# Nanobody substitutions against ribosomal protein uS17

The target is bacterial small ribosomal subunit protein uS17.

Target sequence: MEDNTIVKTQRTFTGKVSSVSGEKSVLVEVARRFQHARYHKVITRKTRYMAHDESSSCAVGDVVEIEECRPLSARKRWRVVRTLTKAAI

Starting nanobody, numbered sequentially along the chain: QVQLQESGGGLVQAGGSLRLSCAASGSVSSRNVRTWYRQAPGKQREWVATMDYRDMIFYASSVEGRFTLSRDNAKNTVYLQMNSLKPEDTAVYYCNLLQRDEHYWGQGTQVTVSS

Backbone model:
Amino acid sequence: MEDNTIVKTQRTFTGKVSSVSGEKSVLVEVARRFQHARYHKVITRKTRYMAHDESSSCAVGDVVEIEECRPLSARKRWRVVRTLTKAAI
Amino acid sequence: QVQLQESGGGLVQAGGSLRLSCAASGSVSSRNVRTWYRQAPGKQREWVATMDYRDMIFYASSVEGRFTLSRDNAKNTVYLQMNSLKPEDTAVYYCNLLQRDEHYWGQGTQVTVSS
């Protein structure tokens, strides 16, 4: 029952790179689905997060995993931790 | 070791539909990422759709609204329902499975859309 000493893990999302800048910054579009399967109706909401891409390896259309981190700049609070798919290979 | 088998390709008229299947066999982790790519003659292999290990689905803009990715975990199979097909969708379609930082590929299935 008691879990008061758990070391907090950073939030992670999976998203698609929508743009890349020359400052090791990418915009990552994360979709969240709210669904009830009765009529196959899915409500999708998309949010864009600015994420740091330390290796400058992301390209538009890549699917990446991003992790919440301490602010790297006023708007950059996420970093790319993994590439799941490349848009072209 | 994982092996992938694509099926469901063929010839279809523009505006038609096809459903591709990608069955995975072997030691498949419950935390796998399933992806479809396609490659037209003389072009790079391009991404089509991905289902991540949390069942979040991503589509290339060229197919969004026309293609639907789904999975059947009991059969370790993903499906790509392709509607409103266009001649530019003509390609060999490849499935990919990512688990434990390893990529596995199928041999591909040909989709040809005639006008």

All structures here are predicted, and each binding outcome is computed from them rather than measured.

## The CDR loops and the target's strands

What does changing the binder's aspartate 52 to glutamate do?

Result: Predicted affinity is essentially unchanged, and the starting design remains the parent sequence. In CDR2, Glu52 still packs against target Thr14 but lacks the aspartate's hydrogen bond. New bonds elsewhere may compensate, including those from binder Arg54 to target Thr14 and Glu65.

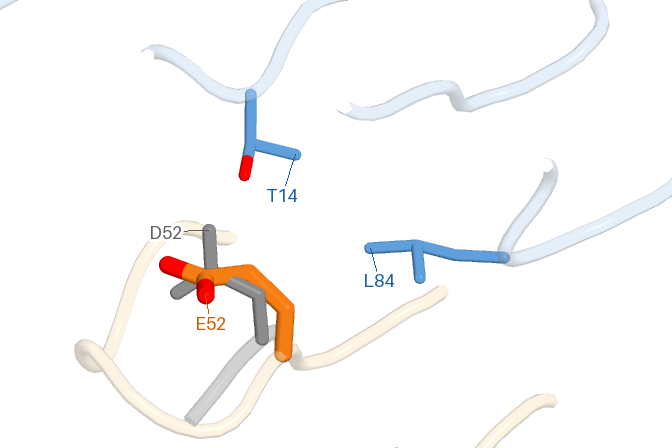
Aspartate 52 to glutamate near target Thr14 and Leu84, with the old side chain gray, the new one orange and target residues blue. In every panel, a dashed line is a polar contact in that particular model; some don't hold up in repeat predictions, and the text doesn't count them.

What follows from aspartate 52 to histidine, tyrosine 53 to phenylalanine and isoleucine 57 to arginine together?

Result: Predicted affinity falls, and the binder cannot be placed reliably. This CDR2 variant replaces the groups that hydrogen-bonded to target Thr14 and Glu65, and puts a positive charge where Ile57 grazed target Arg33. Any of these could contribute.

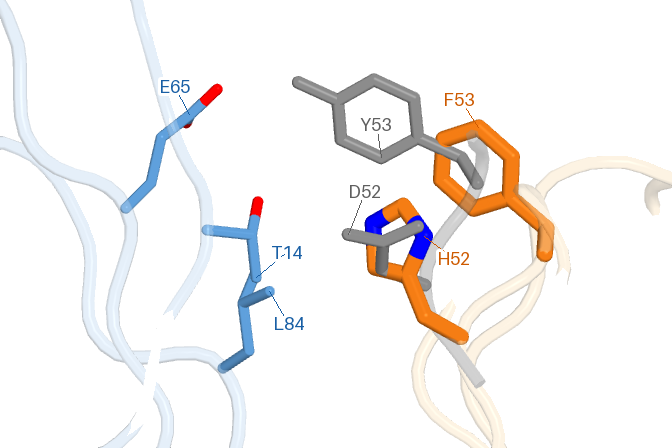
Aspartate 52 to histidine and tyrosine 53 to phenylalanine, with target Thr14, Glu65 and Leu84.

How does methionine 56 to tyrosine fare alongside leucine 98 to glutamine?

Result: The pair is computed to be unfavorable, with no dependable binding geometry. Binder Met56 lay against target Ala31 and Arg33, and Leu98, in CDR3, against target Leu84. Either a rigid ring or a polar amide might disturb such packing.

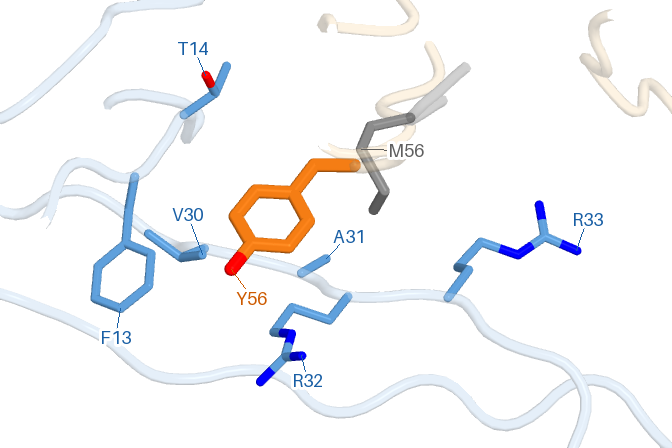
Methionine 56 to tyrosine, with target Phe13, Thr14, Ala31 and Arg33.

What about tyrosine 53 to asparagine alone?

Result: Predicted affinity is lower, and the complex is uncertain. Binder Tyr53 hydrogen-bonded to target Glu65. Asparagine is also polar, but may lack the reach or bulk that the ring supplies.

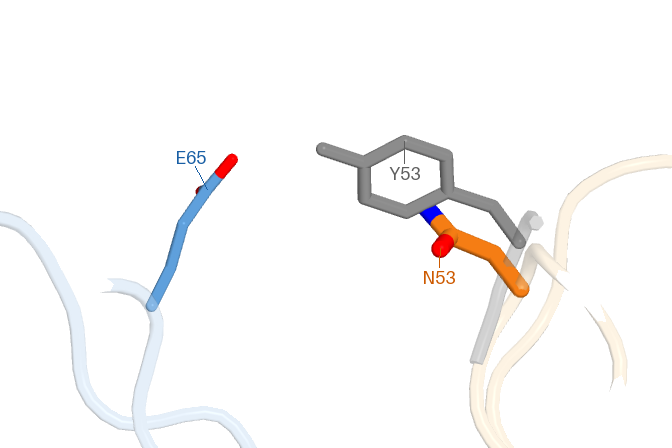
Tyrosine 53 to asparagine, with target Glu65.

What happens with phenylalanine 58 to arginine plus leucine 98 to proline?

Result: Predicted affinity falls, and no convincing arrangement emerges. Binder Phe58, in CDR2, covered target Thr14, Gly15 and Val63, a surface that may disfavor charge. Proline could also distort CDR3 beside target Leu84, so the cause is unresolved.

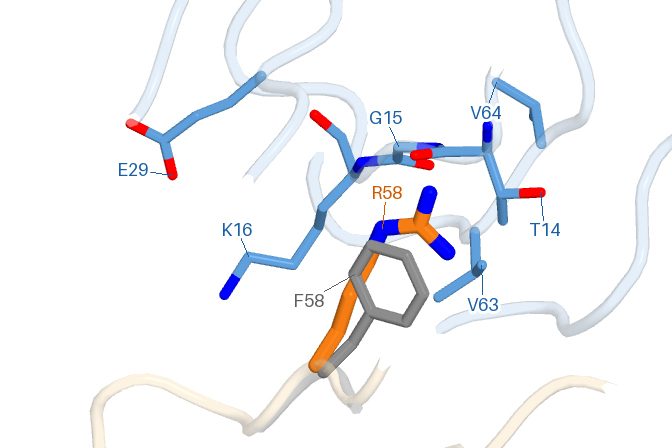
Phenylalanine 58 to arginine, laid onto the parent's pose, with target Thr14, Gly15, Lys16 and Val63.

How do isoleucine 57 to valine and leucine 98 to valine perform together?

Result: The variant is computed to be unfavorable, and its placement is unreliable. Both side chains become shorter. Binder Ile57 hardly met the target, making lost packing between Leu98 and target Leu84 the likelier explanation, though this pair cannot establish it.

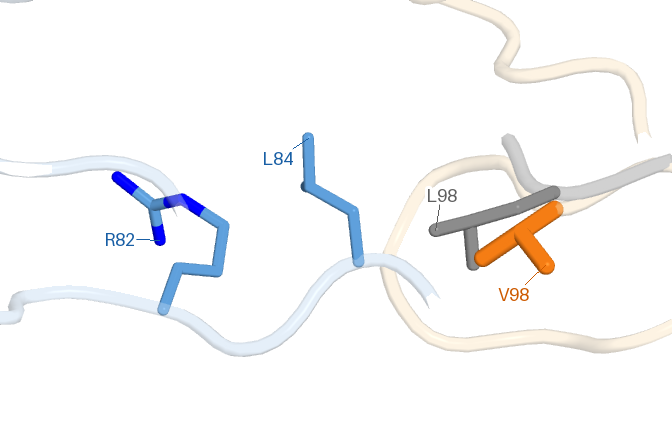
Leucine 98 to valine, with target Arg82 and Leu84.

What is the effect of aspartate 52 to leucine?

Result: Predicted affinity is lower, with no trustworthy model of the complex. Leucine resembles aspartate in shape, but its side chain cannot hydrogen-bond to target Thr14. This suggests that the site prefers a polar group.

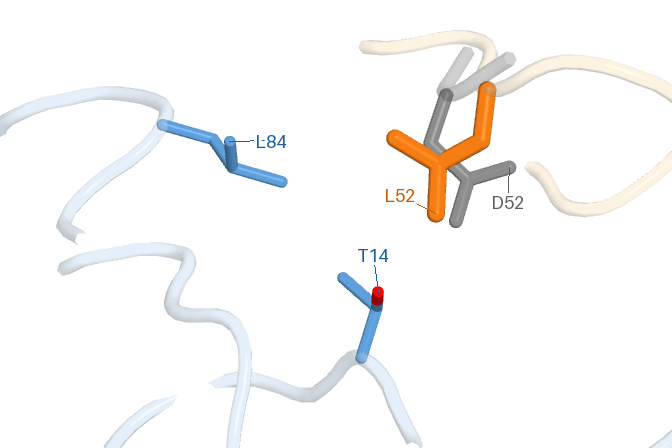
Aspartate 52 to leucine, with target Thr14 and Leu84.

## The surface around target Thr14 and Val63

What does phenylalanine 58 to leucine do?

Result: Predicted affinity rises sharply, and this variant becomes the parent sequence. Leu58 packs on target Thr14, Gly15 and Val63, just as the ring did. Elsewhere, binder Gln44 meets target Ala88, Met56 meets target Phe13, and Arg54 hydrogen-bonds to target Thr14, while Tyr53 loses its bond to target Glu65. A smaller hydrophobic side chain may let the whole binder settle more comfortably.

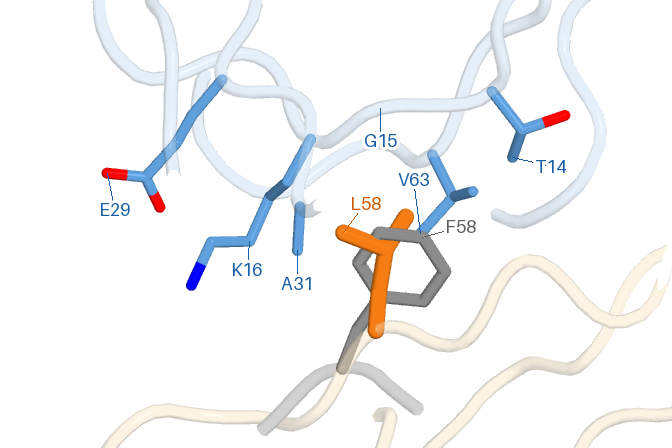
Phenylalanine 58 to leucine, with target Thr14, Gly15, Lys16 and Val63.

With Leu58 present, how does aspartate 52 to glutamate fare?

Result: Predicted affinity is far lower, and the binder has no well-defined placement. Asp52 both packed against and hydrogen-bonded to target Thr14. The extra methylene made little difference in the starting design, so its effect apparently depends on the surrounding residues.

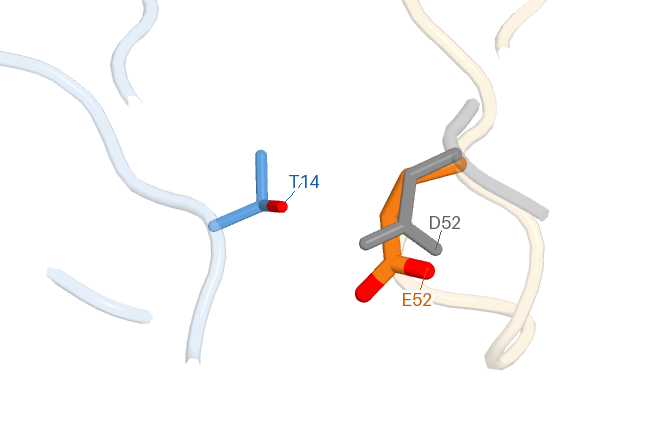
Aspartate 52 to glutamate, with target Thr14.

What comes of threonine 50 to valine with tyrosine 53 to histidine?

Result: Predicted affinity is higher, and both substitutions enter the parent sequence. In CDR2, Thr50 packed on target Val63, whereas Val50 also contacts target Thr85. Exchanging a hydroxyl for a methyl plausibly suits this patch. His53, like the parent's tyrosine, only brushes the target. Binder Trp47 trades a backbone bond with target Ala87 for a bond to the backbone of target Gly61, and a salt bridge from binder Glu64 to target Lys46 disappears. Neither substitution can be credited alone.

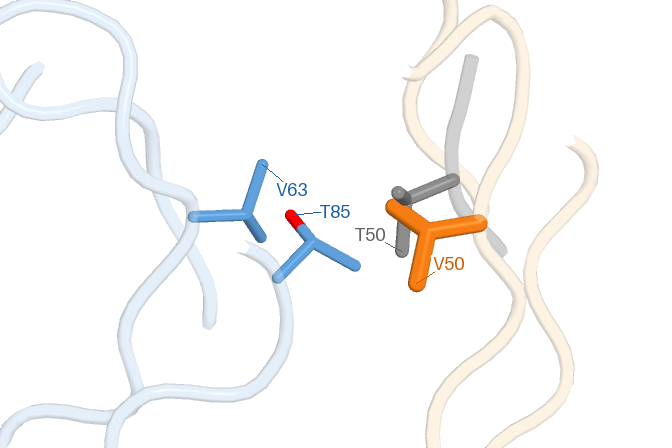
Threonine 50 to valine, with target Val63 and Thr85.

With Val50 and His53 added, what does aspartate 52 to glutamate do?

Result: Predicted affinity falls. Glu52 keeps the packing against target Thr14 but loses the hydrogen bond, perhaps because its longer chain misplaces the carboxylate. New contact between binder Met56 and target Thr14 apparently does not make up for it.

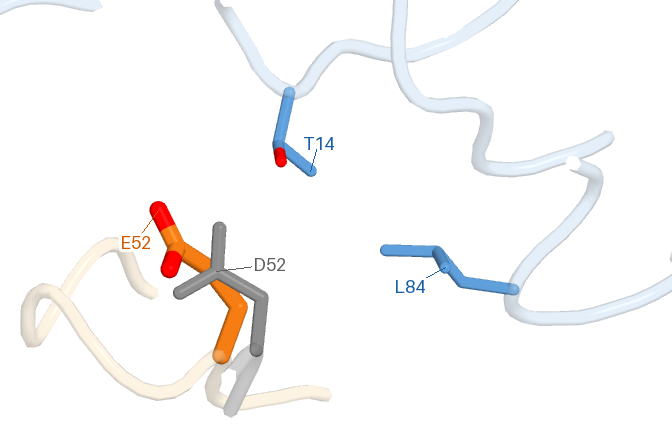
Aspartate 52 to glutamate, with target Thr14 and Leu84.

## Target Leu84, Thr85 and neighboring Thr14

How does leucine 98 to valine perform by itself?

Result: The substitution is computed to be unfavorable. Val98 scarcely reaches target Leu84, and binder Thr35 loses its packing on target Thr85, although binder Glu64 regains its salt bridge to target Lys46. Leucine's length appears useful here, consistent with the earlier variants at this position.

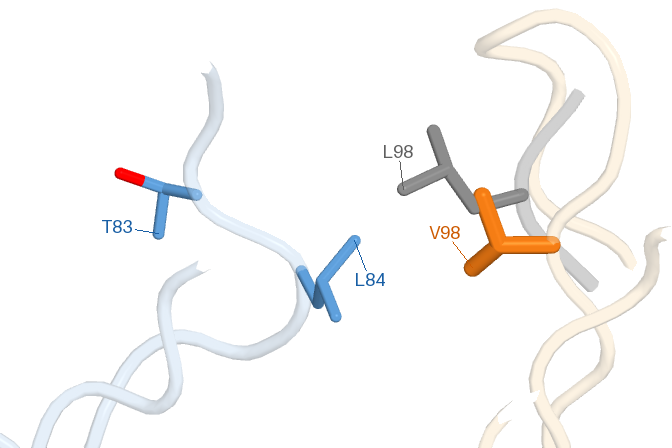
Leucine 98 to valine, with target Thr83 and Leu84.

What happens with aspartate 52 to phenylalanine?

Result: Predicted affinity drops steeply, and no credible complex is obtained. The ring cannot replace the hydrogen bond to target Thr14 and may also crowd the site. As with leucine, a nonpolar side chain seems poorly suited here.

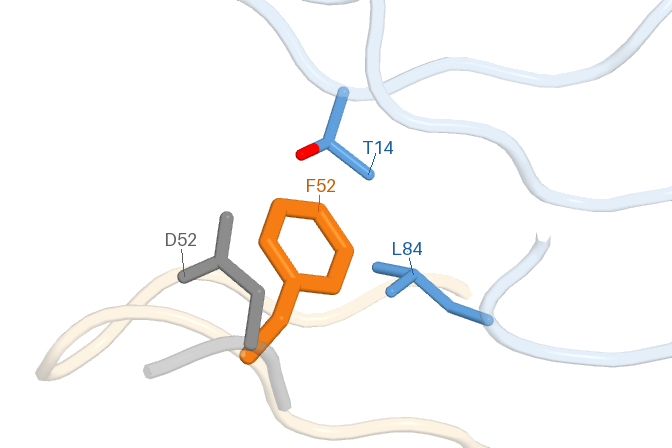
Aspartate 52 to phenylalanine, with target Thr14 and Leu84.

What is the combined effect of threonine 35 to serine, aspartate 52 to glutamate and aspartate 55 to glycine?

Result: Predicted affinity rises, and all three are carried into the parent sequence. This time Glu52 both packs on and hydrogen-bonds to target Thr14, which binder Met56 also contacts. In CDR1, Ser35 only grazes target Thr85, where threonine packed. Binder position 55 makes no lasting target contact in either form.

Glutamate alone was computed to be unfavorable in the same parent, so one or both companions seem to matter. Glycine might let CDR2 bend, or serine might free some space, but the contacts do not distinguish these possibilities.

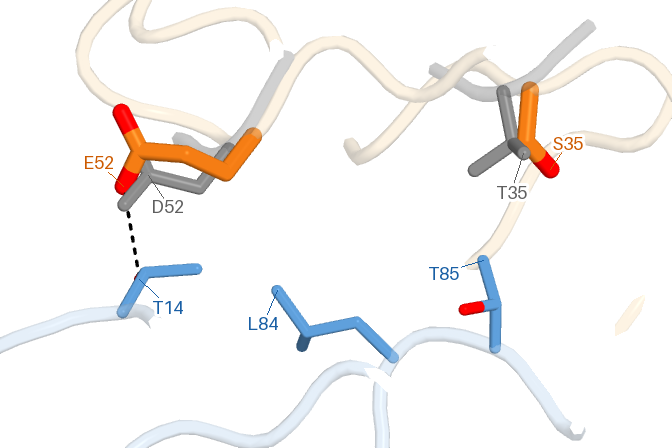
Aspartate 52 to glutamate and threonine 35 to serine, with target Thr14, Leu84 and Thr85.

How does valine 50 to isoleucine fare?

Result: Predicted affinity is lower. Ile50 retains target Val63 and Thr85 and also reaches target Leu84, but binder Leu58 loses its packing on Val63. The added bulk may displace this neighbor, so an extra contact need not mean a better fit.

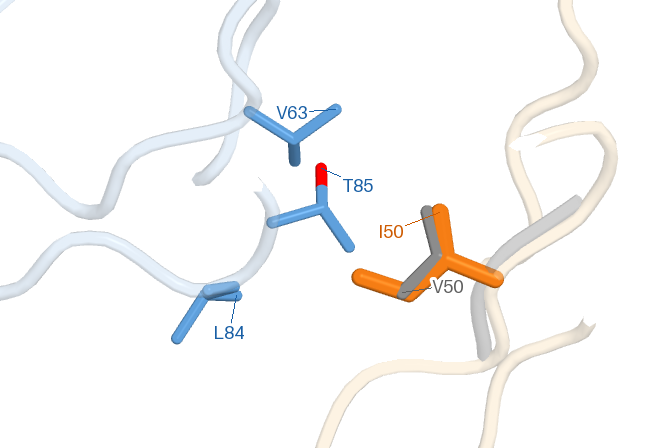
Valine 50 to isoleucine, with target Val63, Leu84 and Thr85.

## CDR2 beside target Thr12

What does arginine 54 to serine do?

Result: The substitution is computed to be strongly unfavorable. Arg54 hydrogen-bonded to the backbone and side chain of target Thr12, and to target Thr14. Ser54 holds no steady contact, and binder Glu52 also loses its bond to Thr14. The long arginine probably anchors this polar network.

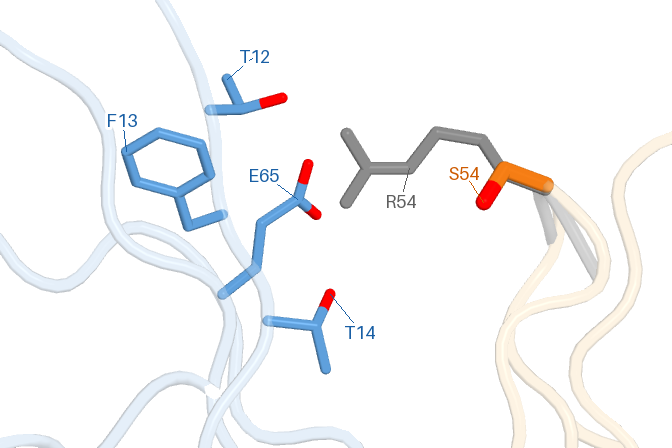
Arginine 54 to serine, with target Thr12, Phe13, Thr14 and Glu65.

## The whole interface

The best design overall carries Ser35, Val50, Glu52, His53, Gly55 and Leu58. Its predicted affinity is far higher than that of the starting design, and its modelled interface is moderately confident.

Final sequence: QVQLQESGGGLVQAGGSLRLSCAASGSVSSRNVRSWYRQAPGKQREWVAVMEHRGMILYASSVEGRFTLSRDNAKNTVYLQMNSLKPEDTAVYYCNLLQRDEHYWGQGTQVTVSS

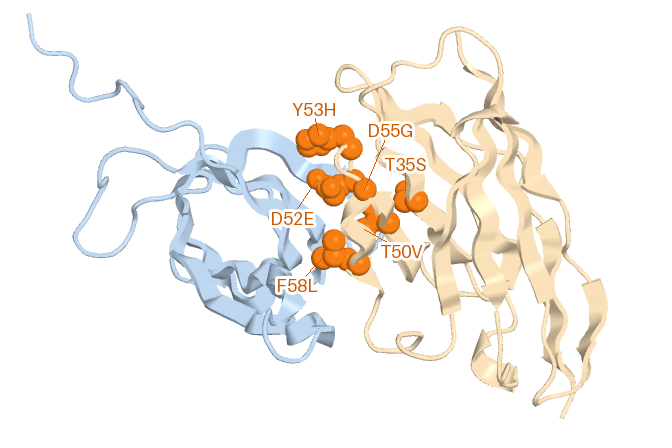
The whole final complex, with the target pale blue, the binder pale orange and side chains that differ from the start as orange spheres.

## What the target wants from a binder

At target Thr12 and Thr14, the predictions favor hydrogen-bonding partners: arginine at binder position 54 and an acidic residue at 52. Aspartate works across the earlier parents, while glutamate is part of a predicted gain only alongside Ser35 and Gly55.

Across target Gly15, Val63, Leu84 and Thr85, they favor modest hydrophobic side chains: leucine at binder positions 58 and 98, and valine at 50, which arrived together with His53.

The binder's framework supplies much of the remaining modelled interface. Trp47 packs on target Lys16, Val63, Thr85 and Ala87, while Tyr37, Gln44, Arg45 and Trp105 hold the target's tail from Lys86 to Ile89. These residues were never substituted, so their preferences are untested.

The predictions argue against nonpolar residues at binder position 52, asparagine at 53, shortening Arg54 or Leu98, and extra bulk at 50 or 58.